The binder covers a mixed surface on a bacterial integrase catalytic domain-containing protein. One part is helical, with tyrosines set among acidic side chains, and the other is a loop bearing hydrophobic and basic residues. The binder, a 76-residue miniprotein, meets this surface mainly through its first and fourth helices.

Target sequence: MKQRITELYHPHKRWLTDITEFKVGDNKLYLSPILDCYNNEIVSYTLSRRPTYDLVSKMLDDALAKTKACRDKALMLHSDQGWHYQMRQFGQVLKQHGIKQSMSRKGNCLDNALMEGFFGTLKCETIYIEKPQTIEDLEQQIHEYIHYYNNERIQMKLKGLSPVQYRTQSLG

Starting binder sequence: SSEEEKLIFNRMLKVFKERSGIPAKEIREAVKDEKKFKETQKRLREMRKKSKRRLKFILRNNLEVLEDMKEILKNQ

The predicted pose of the binder on its target:
């Protein structure tokens, strides 16, 4: 039996997070976003050259600050079983804010498909079109892309609106 | 619903026109005619190759929007 929650009626009820990596020469860059399943909006993200705990902690702190007044009381954050998400500190912050934590087994990817879709779209529309020459150029590309993605990139799933347009028009 | 699909189509058409400068009539013809569709795709790809980074994002999304508008018409 399918769950009713696959049809979301308001933002900030189900969040996804995952980490993807990029390579420029010998350098690596990690992107850690939170994606809202309501409208595919990137709520927050962190870029880091090192896959430390700060990669996810700064992302989460930013998301919580941005959504303080509007999170659903039953908000759930879903991730894989990566070590970042298993850190005690991460779970404690979620618990302190009343956020449920869900971690999928490896290879179980029903909700993860939205995040994989975002990572694929981002890469196809940035690095596969214009290969970055430096890690700094890649960072700038990703910052510019995510702003564009949230505010300007329309999607048929969002009735021809961008993520932000969909969220704000649904409220008005 | 058919009315919702028309709303979505018209919304996407407006954005596509504003981004590409292609007149709405030409876009409507392109989504109904396979030859014109392929020519429009080629035109967008050529515009994208010569564009600054921000416009490349926009024109890539227009390629997706063009496919979406065609698909909406197929389902009617």
């Amino acid at each position: 039996m399918k769950q009713r929650i696959t049809e979301l009626y308001h933002p900030h009820k189900r969040w996804l997070t995952d980490i993807t990596e990029f390579k420029v020469g010998d350098n690596k860059l990690y992107l850690s976003p939170i994606l809202d399943c309501y409208n595919n909006e990137i709520v927050s993200y962190t870029l880091s050259r090192r896959p430390t705990y700060d990669l996810v902690s700064k992302m989460l702190d930013d998301a919580l600050a941005k959504t303080k007044a509007c999170r659903d009381k039953a908000l759930m954050l879903h991730s894989d079983q990566g070590w970042h998400y298993q850190m005690r500190q991460f779970g404690q912050v979620l618990k302190q804010h009343g956020i449920k934590q869900s971690m999928s087994r490896k290879g179980n990817c029903l909700d993860n498909a939205l995040m994989e879709g975002f990572f694929g779209t981002l890469k196809c529309e940035t690095i596969y079109i214009e290969k970055p020459q430096t890690i700094e150029d890649l960072e700038q590309q990703i910052h510019e892309y995510i702003h564009y993605y949230n505010n300007e990139r329309i999607q048929m799933k969002l009735k021809g609106l961008s993520p932000v347009q969909y969220r704000t028009q649904s409220l008005g | 619903s058919s009315e919702e699909e028309k709303l979505i189509f018209n919304r996407m058409l407006k954005v596509f026109k504003e981004r590409s400068g292609i007149p709405a009539k030409e876009i409507r013809e392109a989504v109904k005619d396979e030859k014109k569709f392929k020519e429009t795709q080629k035109r967008l790809r050529e515009m994208r190759k010569k564009s600054k980074r921000r416009l490349k994002f926009i024109l890539r999304n227009n390629l997706e929007v063009l496919e979406d508008m065609k698909e909406i018409l197929k389902n009617q």

All structures and binding changes described here are computed predictions, not laboratory measurements. Each variant carries one binder mutation and is compared with the template, the best design up to that point.

## Position 4: aspartate

With p.Glu4Asp in place, the binder is predicted to match the template. Glu4, in helix 1, forms a salt bridge with target Lys159, whereas the shorter aspartate holds no stable contact. The bridge therefore seems to contribute little.

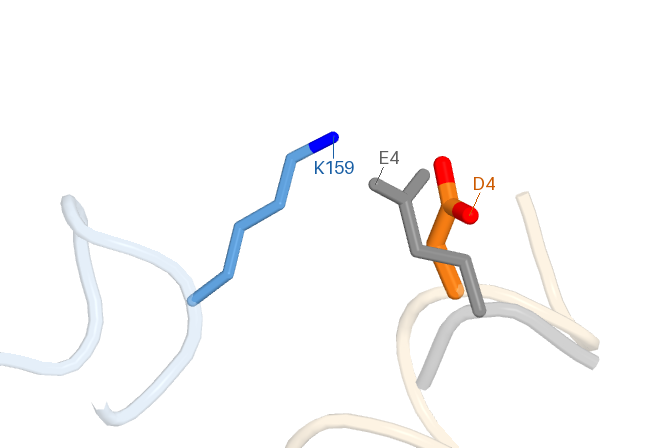
The p.Glu4Asp site beside target Lys159, with the old side chain in gray, the new in orange and target residues in blue. Throughout, dashed lines are the polar contacts of just the one model drawn; the text goes by what most predictions agree on, which may be fewer bonds.

## Position 12: arginine

The p.Met12Arg variant loses a great deal of predicted affinity. Met12, in helix 1, rests against target Met156 and Gly160, but with arginine the binder can no longer be placed reliably. A charged group is probably ill suited to this nonpolar contact.

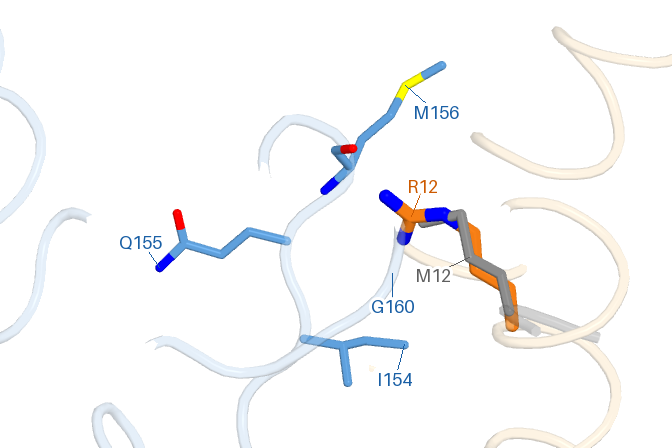
The p.Met12Arg site with target Ile154, Gln155, Met156 and Gly160.

## Position 11: phenylalanine

Modelling of p.Arg11Phe indicates severely impaired binding. Arg11, in helix 1, hydrogen-bonds to the backbone of target Lys159 and lies against Gly160 and Leu161. Phenylalanine cannot donate that bond, which may be why no dependable binding arrangement emerges.

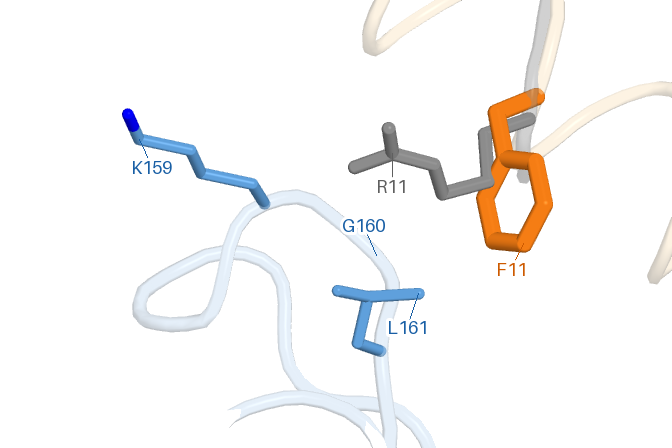
The p.Arg11Phe site with target Lys159, Gly160 and Leu161.

## Position 64: tyrosine

The p.Glu64Tyr variant is dropped, as it is predicted to bind worse. Glu64, in helix 4, forms a salt bridge with target Arg153, despite sitting near the like charge of target Glu125. Tyrosine finds no lasting partner, and the binder docks differently. Losing the bridge plausibly outweighs any relief from repulsion.

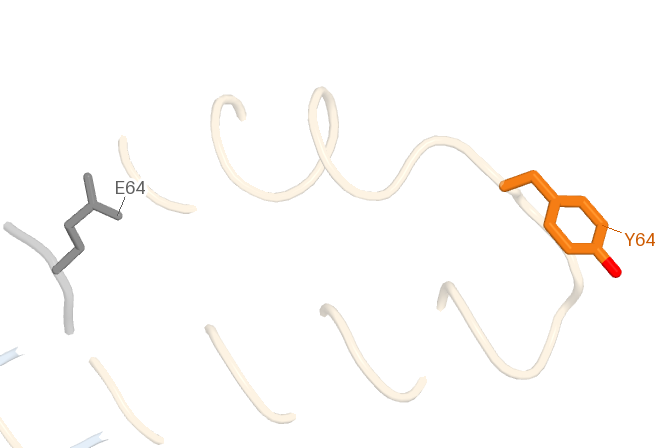
The p.Glu64Tyr site, with the old binder superimposed on the new pose.

## Position 33: serine

What p.Asp33Ser produces is essentially unaltered predicted binding. Neither residue engages the target from this binder loop. Elsewhere, binder Met12 and Lys56 gain contacts with target Ile154 and Ile129, respectively, and binder Asn61 loses its hydrogen bond to the Ile154 backbone, with no evident net effect.

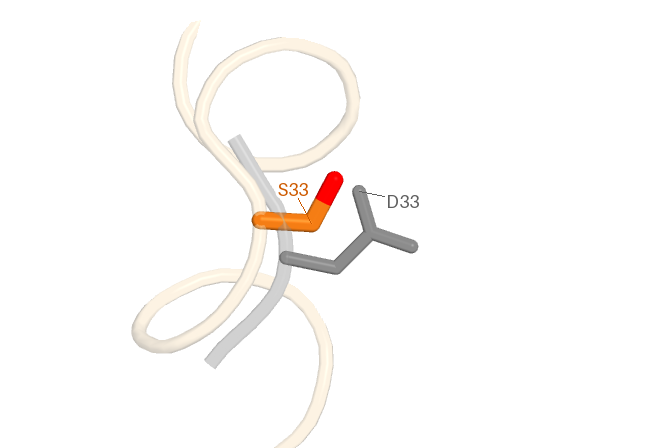
The p.Asp33Ser site, with no target residue near enough to draw.

## Position 8: tyrosine

With p.Ile8Tyr in place, the binder is expected to underperform the template. Both side chains lean on target Lys159 from helix 1, and the only contact lost is elsewhere, between binder Arg48 and target Ile129. The larger ring may fit less well, but the contacts give no clear explanation.

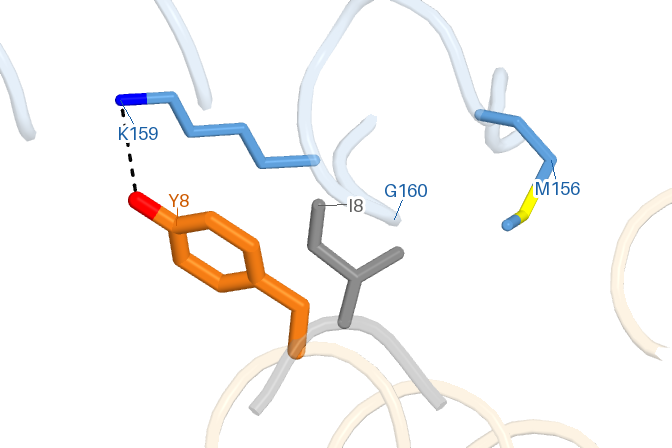
The p.Ile8Tyr site with target Met156, Lys159 and Gly160.

## Position 56: glutamine

The p.Lys56Gln variant roughly keeps its predicted affinity. Lys56, in helix 4, only grazes target Ile129 and Glu130, and glutamine makes no persistent contact. Binder Arg48 and Phe57 also part from target Ile129 and Glu125, respectively, suggesting that those contacts are dispensable.

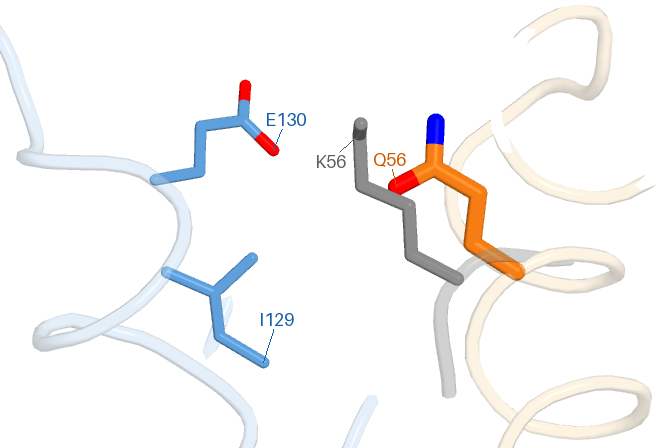
The p.Lys56Gln site with target Ile129 and Glu130.

## Position 11: aspartate

For p.Arg11Asp, the prediction is greatly impaired binding. As with phenylalanine, the binder's placement becomes uncertain. Since an aromatic and an acidic replacement both fare badly, the site appears to need arginine's combination of reach and hydrogen-bond donation to the target Lys159 backbone.

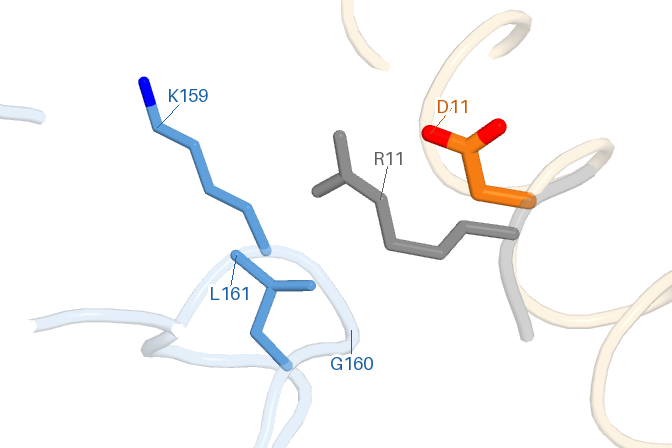
The p.Arg11Asp site with target Lys159, Gly160 and Leu161.

## Position 54: valine

The p.Arg54Val variant brings neither gain nor loss in predicted binding. Arg54, in helix 4, merely brushes target Glu152, and valine just reaches target Glu144. One marginal contact replaces another, and the starting design remains the template.

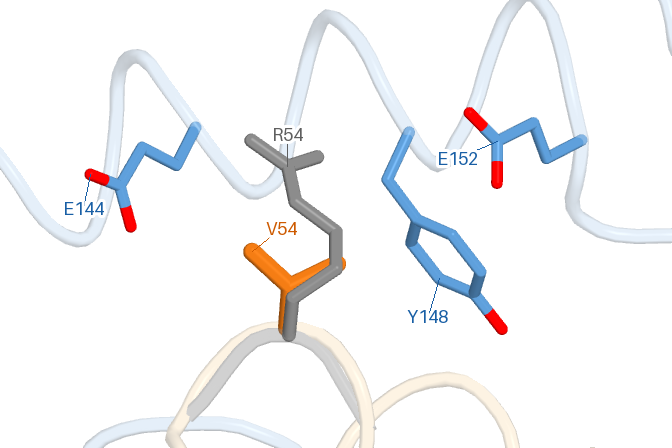
The p.Arg54Val site with target Glu144, Tyr148 and Glu152.

## Position 54: histidine

What p.Arg54His produces is much tighter predicted binding, and this variant becomes the template. Where arginine hardly met target Glu152, histidine both lies against it and hydrogen-bonds to it. Binder Ile58 also gains contact with Glu152, while binder Arg48 and Phe57 leave target Ile129 and Glu125. The compact ring seems to hold a donor at a suitable distance, which flexible arginine does not and valine cannot.

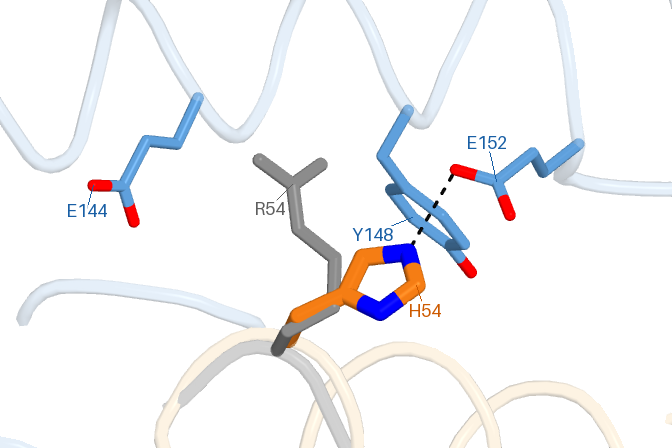
The p.Arg54His site with target Glu144, Tyr148 and Glu152.

## Position 60: histidine

With p.Arg60His in place, the binder is computed to perform about as well as the template. Arg60, in helix 4, rests on target Glu125. Histidine keeps that contact and adds target Ile129 without apparent benefit, so the mutation is not retained.

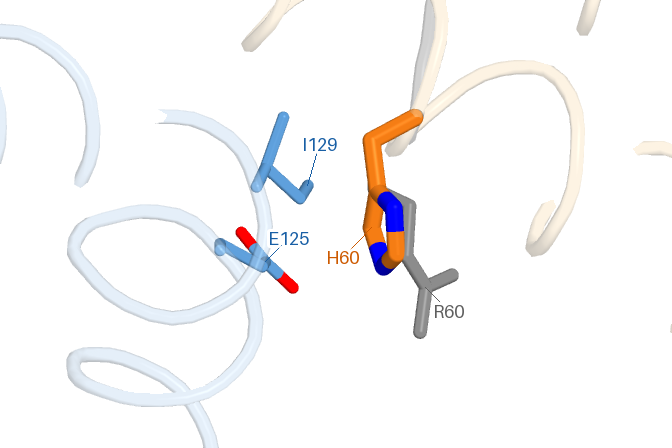
The p.Arg60His site with target Glu125 and Ile129.

## Position 57: alanine

The p.Phe57Ala variant suffers a large loss of predicted affinity. From helix 4, Phe57 nestles among target Thr126, Glu144, Tyr145 and Tyr148, and its backbone hydrogen-bonds to Tyr148. Alanine touches only Glu125 and Tyr145. The salt bridge from binder Arg53 to target Glu144 and the hydrogen bond from binder His54 also disappear, suggesting that the ring both fills this site and positions its neighbours.

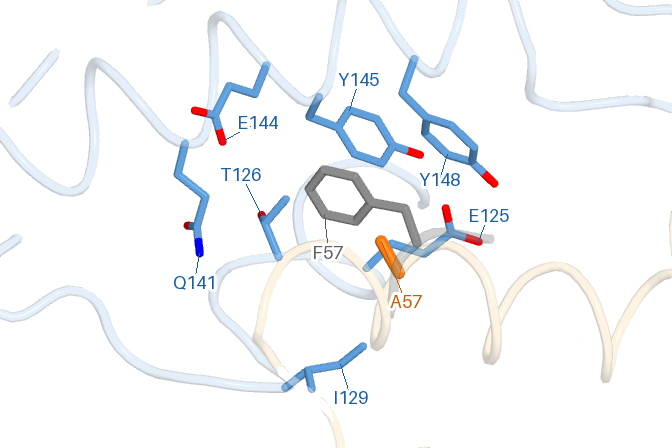
The p.Phe57Ala site with target residues including Thr126, Glu144, Tyr145 and Tyr148.

## Position 61: valine

The p.Asn61Val variant is set aside, with weaker modelled binding. Asn61, in helix 4, lies against target Arg153 and hydrogen-bonds to the Ile154 backbone. Valine contacts target Tyr148 and Arg153 but cannot make that bond, and binder Phe57 loses its backbone bond to Tyr148. The cost probably reflects these changes together, since p.Asp33Ser loses the Asn61 bond without penalty.

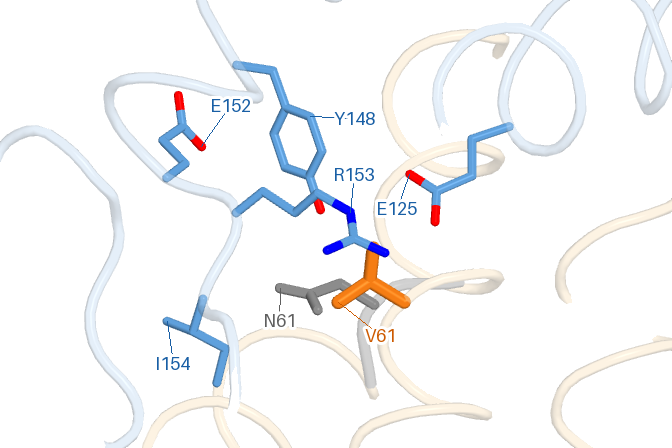
The p.Asn61Val site with target residues including Tyr148, Arg153 and Ile154.

## Position 61: phenylalanine

What p.Asn61Phe produces is far weaker predicted binding. The ring touches target Arg153 and Ile154 but offers no hydrogen bond. Binder Arg53 and His54 also lose their respective polar links to target Glu144 and Glu152. Bulk may disturb the seating of helix 4, which would explain a heavier penalty than valine's.

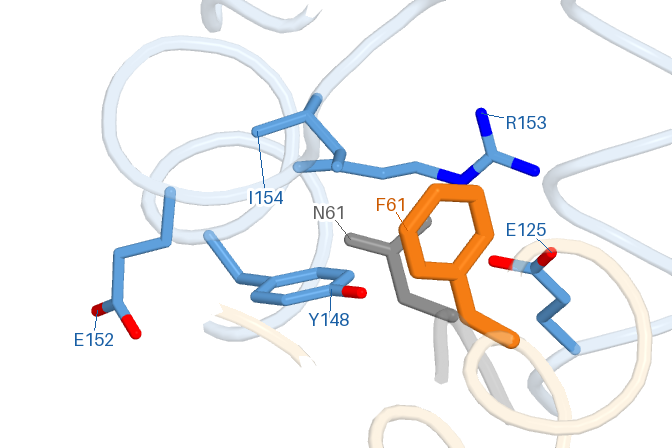
The p.Asn61Phe site with target residues including Glu152, Arg153 and Ile154.

## Position 18: lysine

With p.Glu18Lys in place, predicted binding stays level with the template. Neither side chain holds a target contact from this helix 1 position, so the charge reversal presumably goes unfelt.

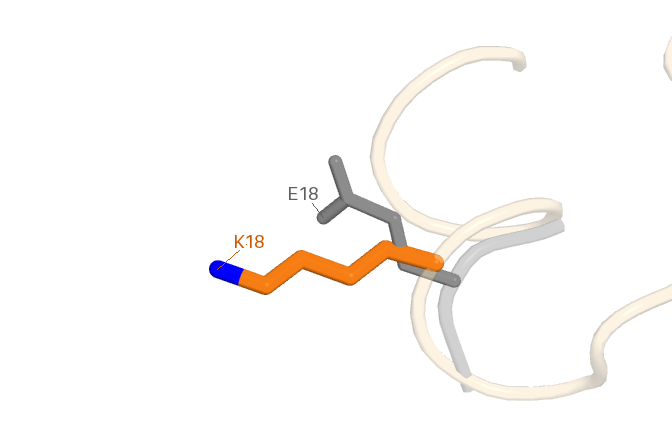
The p.Glu18Lys site, with no target residue near enough to draw.

## Position 58: leucine

The p.Ile58Leu variant gains predicted affinity and becomes the template, retaining His54. Both isomers sit against target Tyr148 and Glu152 from helix 4, and the only added contact is between binder Glu4 and target Lys159. Leucine may fit more comfortably or favor the helix more than β-branched isoleucine does, but the contacts do not settle the reason.

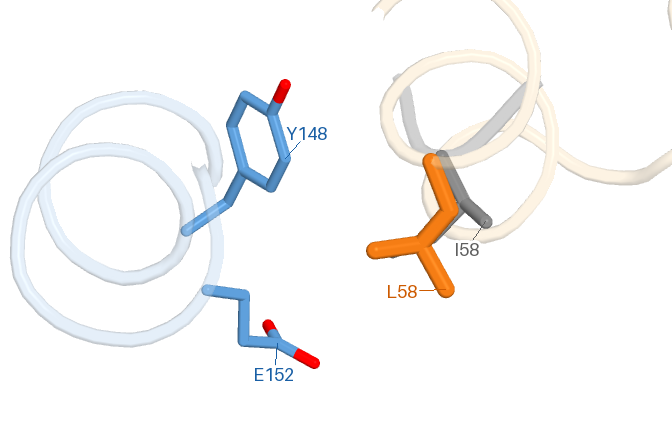
The p.Ile58Leu site with target Tyr148 and Glu152.

## Position 5: histidine

Modelling of p.Glu5His indicates practically unaltered binding. Neither residue engages the target consistently from this site in helix 1, and the template stands.

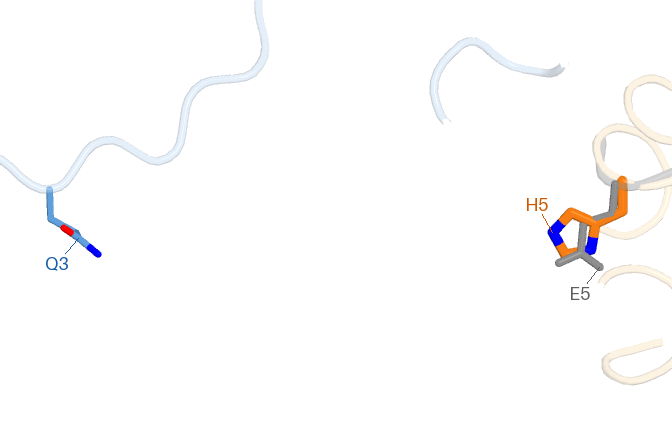
The p.Glu5His site with target Gln3.

## Position 60: serine

The p.Arg60Ser variant is kept, as it is predicted to bind better. In the current template, Arg60 both touches target Glu125 and forms a salt bridge with it, while serine keeps the contact without the bridge. Binder Met12 and Arg48 gain contacts with target Ile154 and Ile129, whereas binder Glu4 and Leu58 lose packing against target Lys159 and Glu152. A small residue may let the helix settle in a way that arginine and histidine do not, although histidine is assessed only on an earlier template.

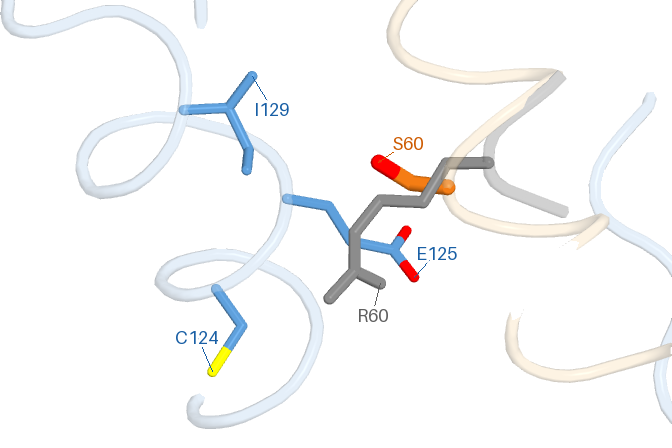
The p.Arg60Ser site with target Cys124, Glu125 and Ile129.

## Preferences of the target surface

The best design overall is p.Arg54His + p.Ile58Leu + p.Arg60Ser. Its interface is modelled with confidence, and it is predicted to bind far better than the starting binder.

Final binder sequence: SSEEEKLIFNRMLKVFKERSGIPAKEIREAVKDEKKFKETQKRLREMRKKSKRHLKFLLSNNLEVLEDMKEILKNQ

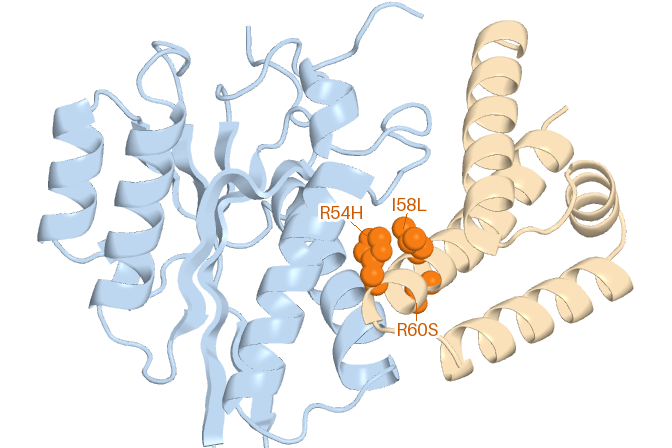
The final complex, with the target in pale blue, the binder in pale orange and the mutated side chains as orange spheres.

Along binder helix 4, the predictions favor a large aromatic anchor at position 57, seated against target Tyr145 and Tyr148. It is flanked by compact hydrogen-bonding residues: histidine at 54 for target Glu152, and asparagine at 61 for the target Ile154 backbone. Leucine is preferred to isoleucine at 58, serine to arginine at 60, and glutamate to tyrosine at 64, opposite target Arg153. Binder Arg53 forms salt bridges with target Glu130, Asp137 and Glu144, although no variant tests it directly.

Along helix 1, the predictions favor arginine at 11 to reach the backbone of the target loop, nonpolar methionine at 12 against target Ile154, Met156 and Gly160, and aliphatic isoleucine over tyrosine at 8. Binder positions 4, 5, 18, 33 and 56 are indifferent to the replacements examined, and the results at 4 and 60 suggest that a salt bridge is not always worth preserving. The changes that the predictions most disfavor are replacing Arg11, putting a positive charge at 12, removing the ring at 57 and introducing hydrophobic bulk at 61.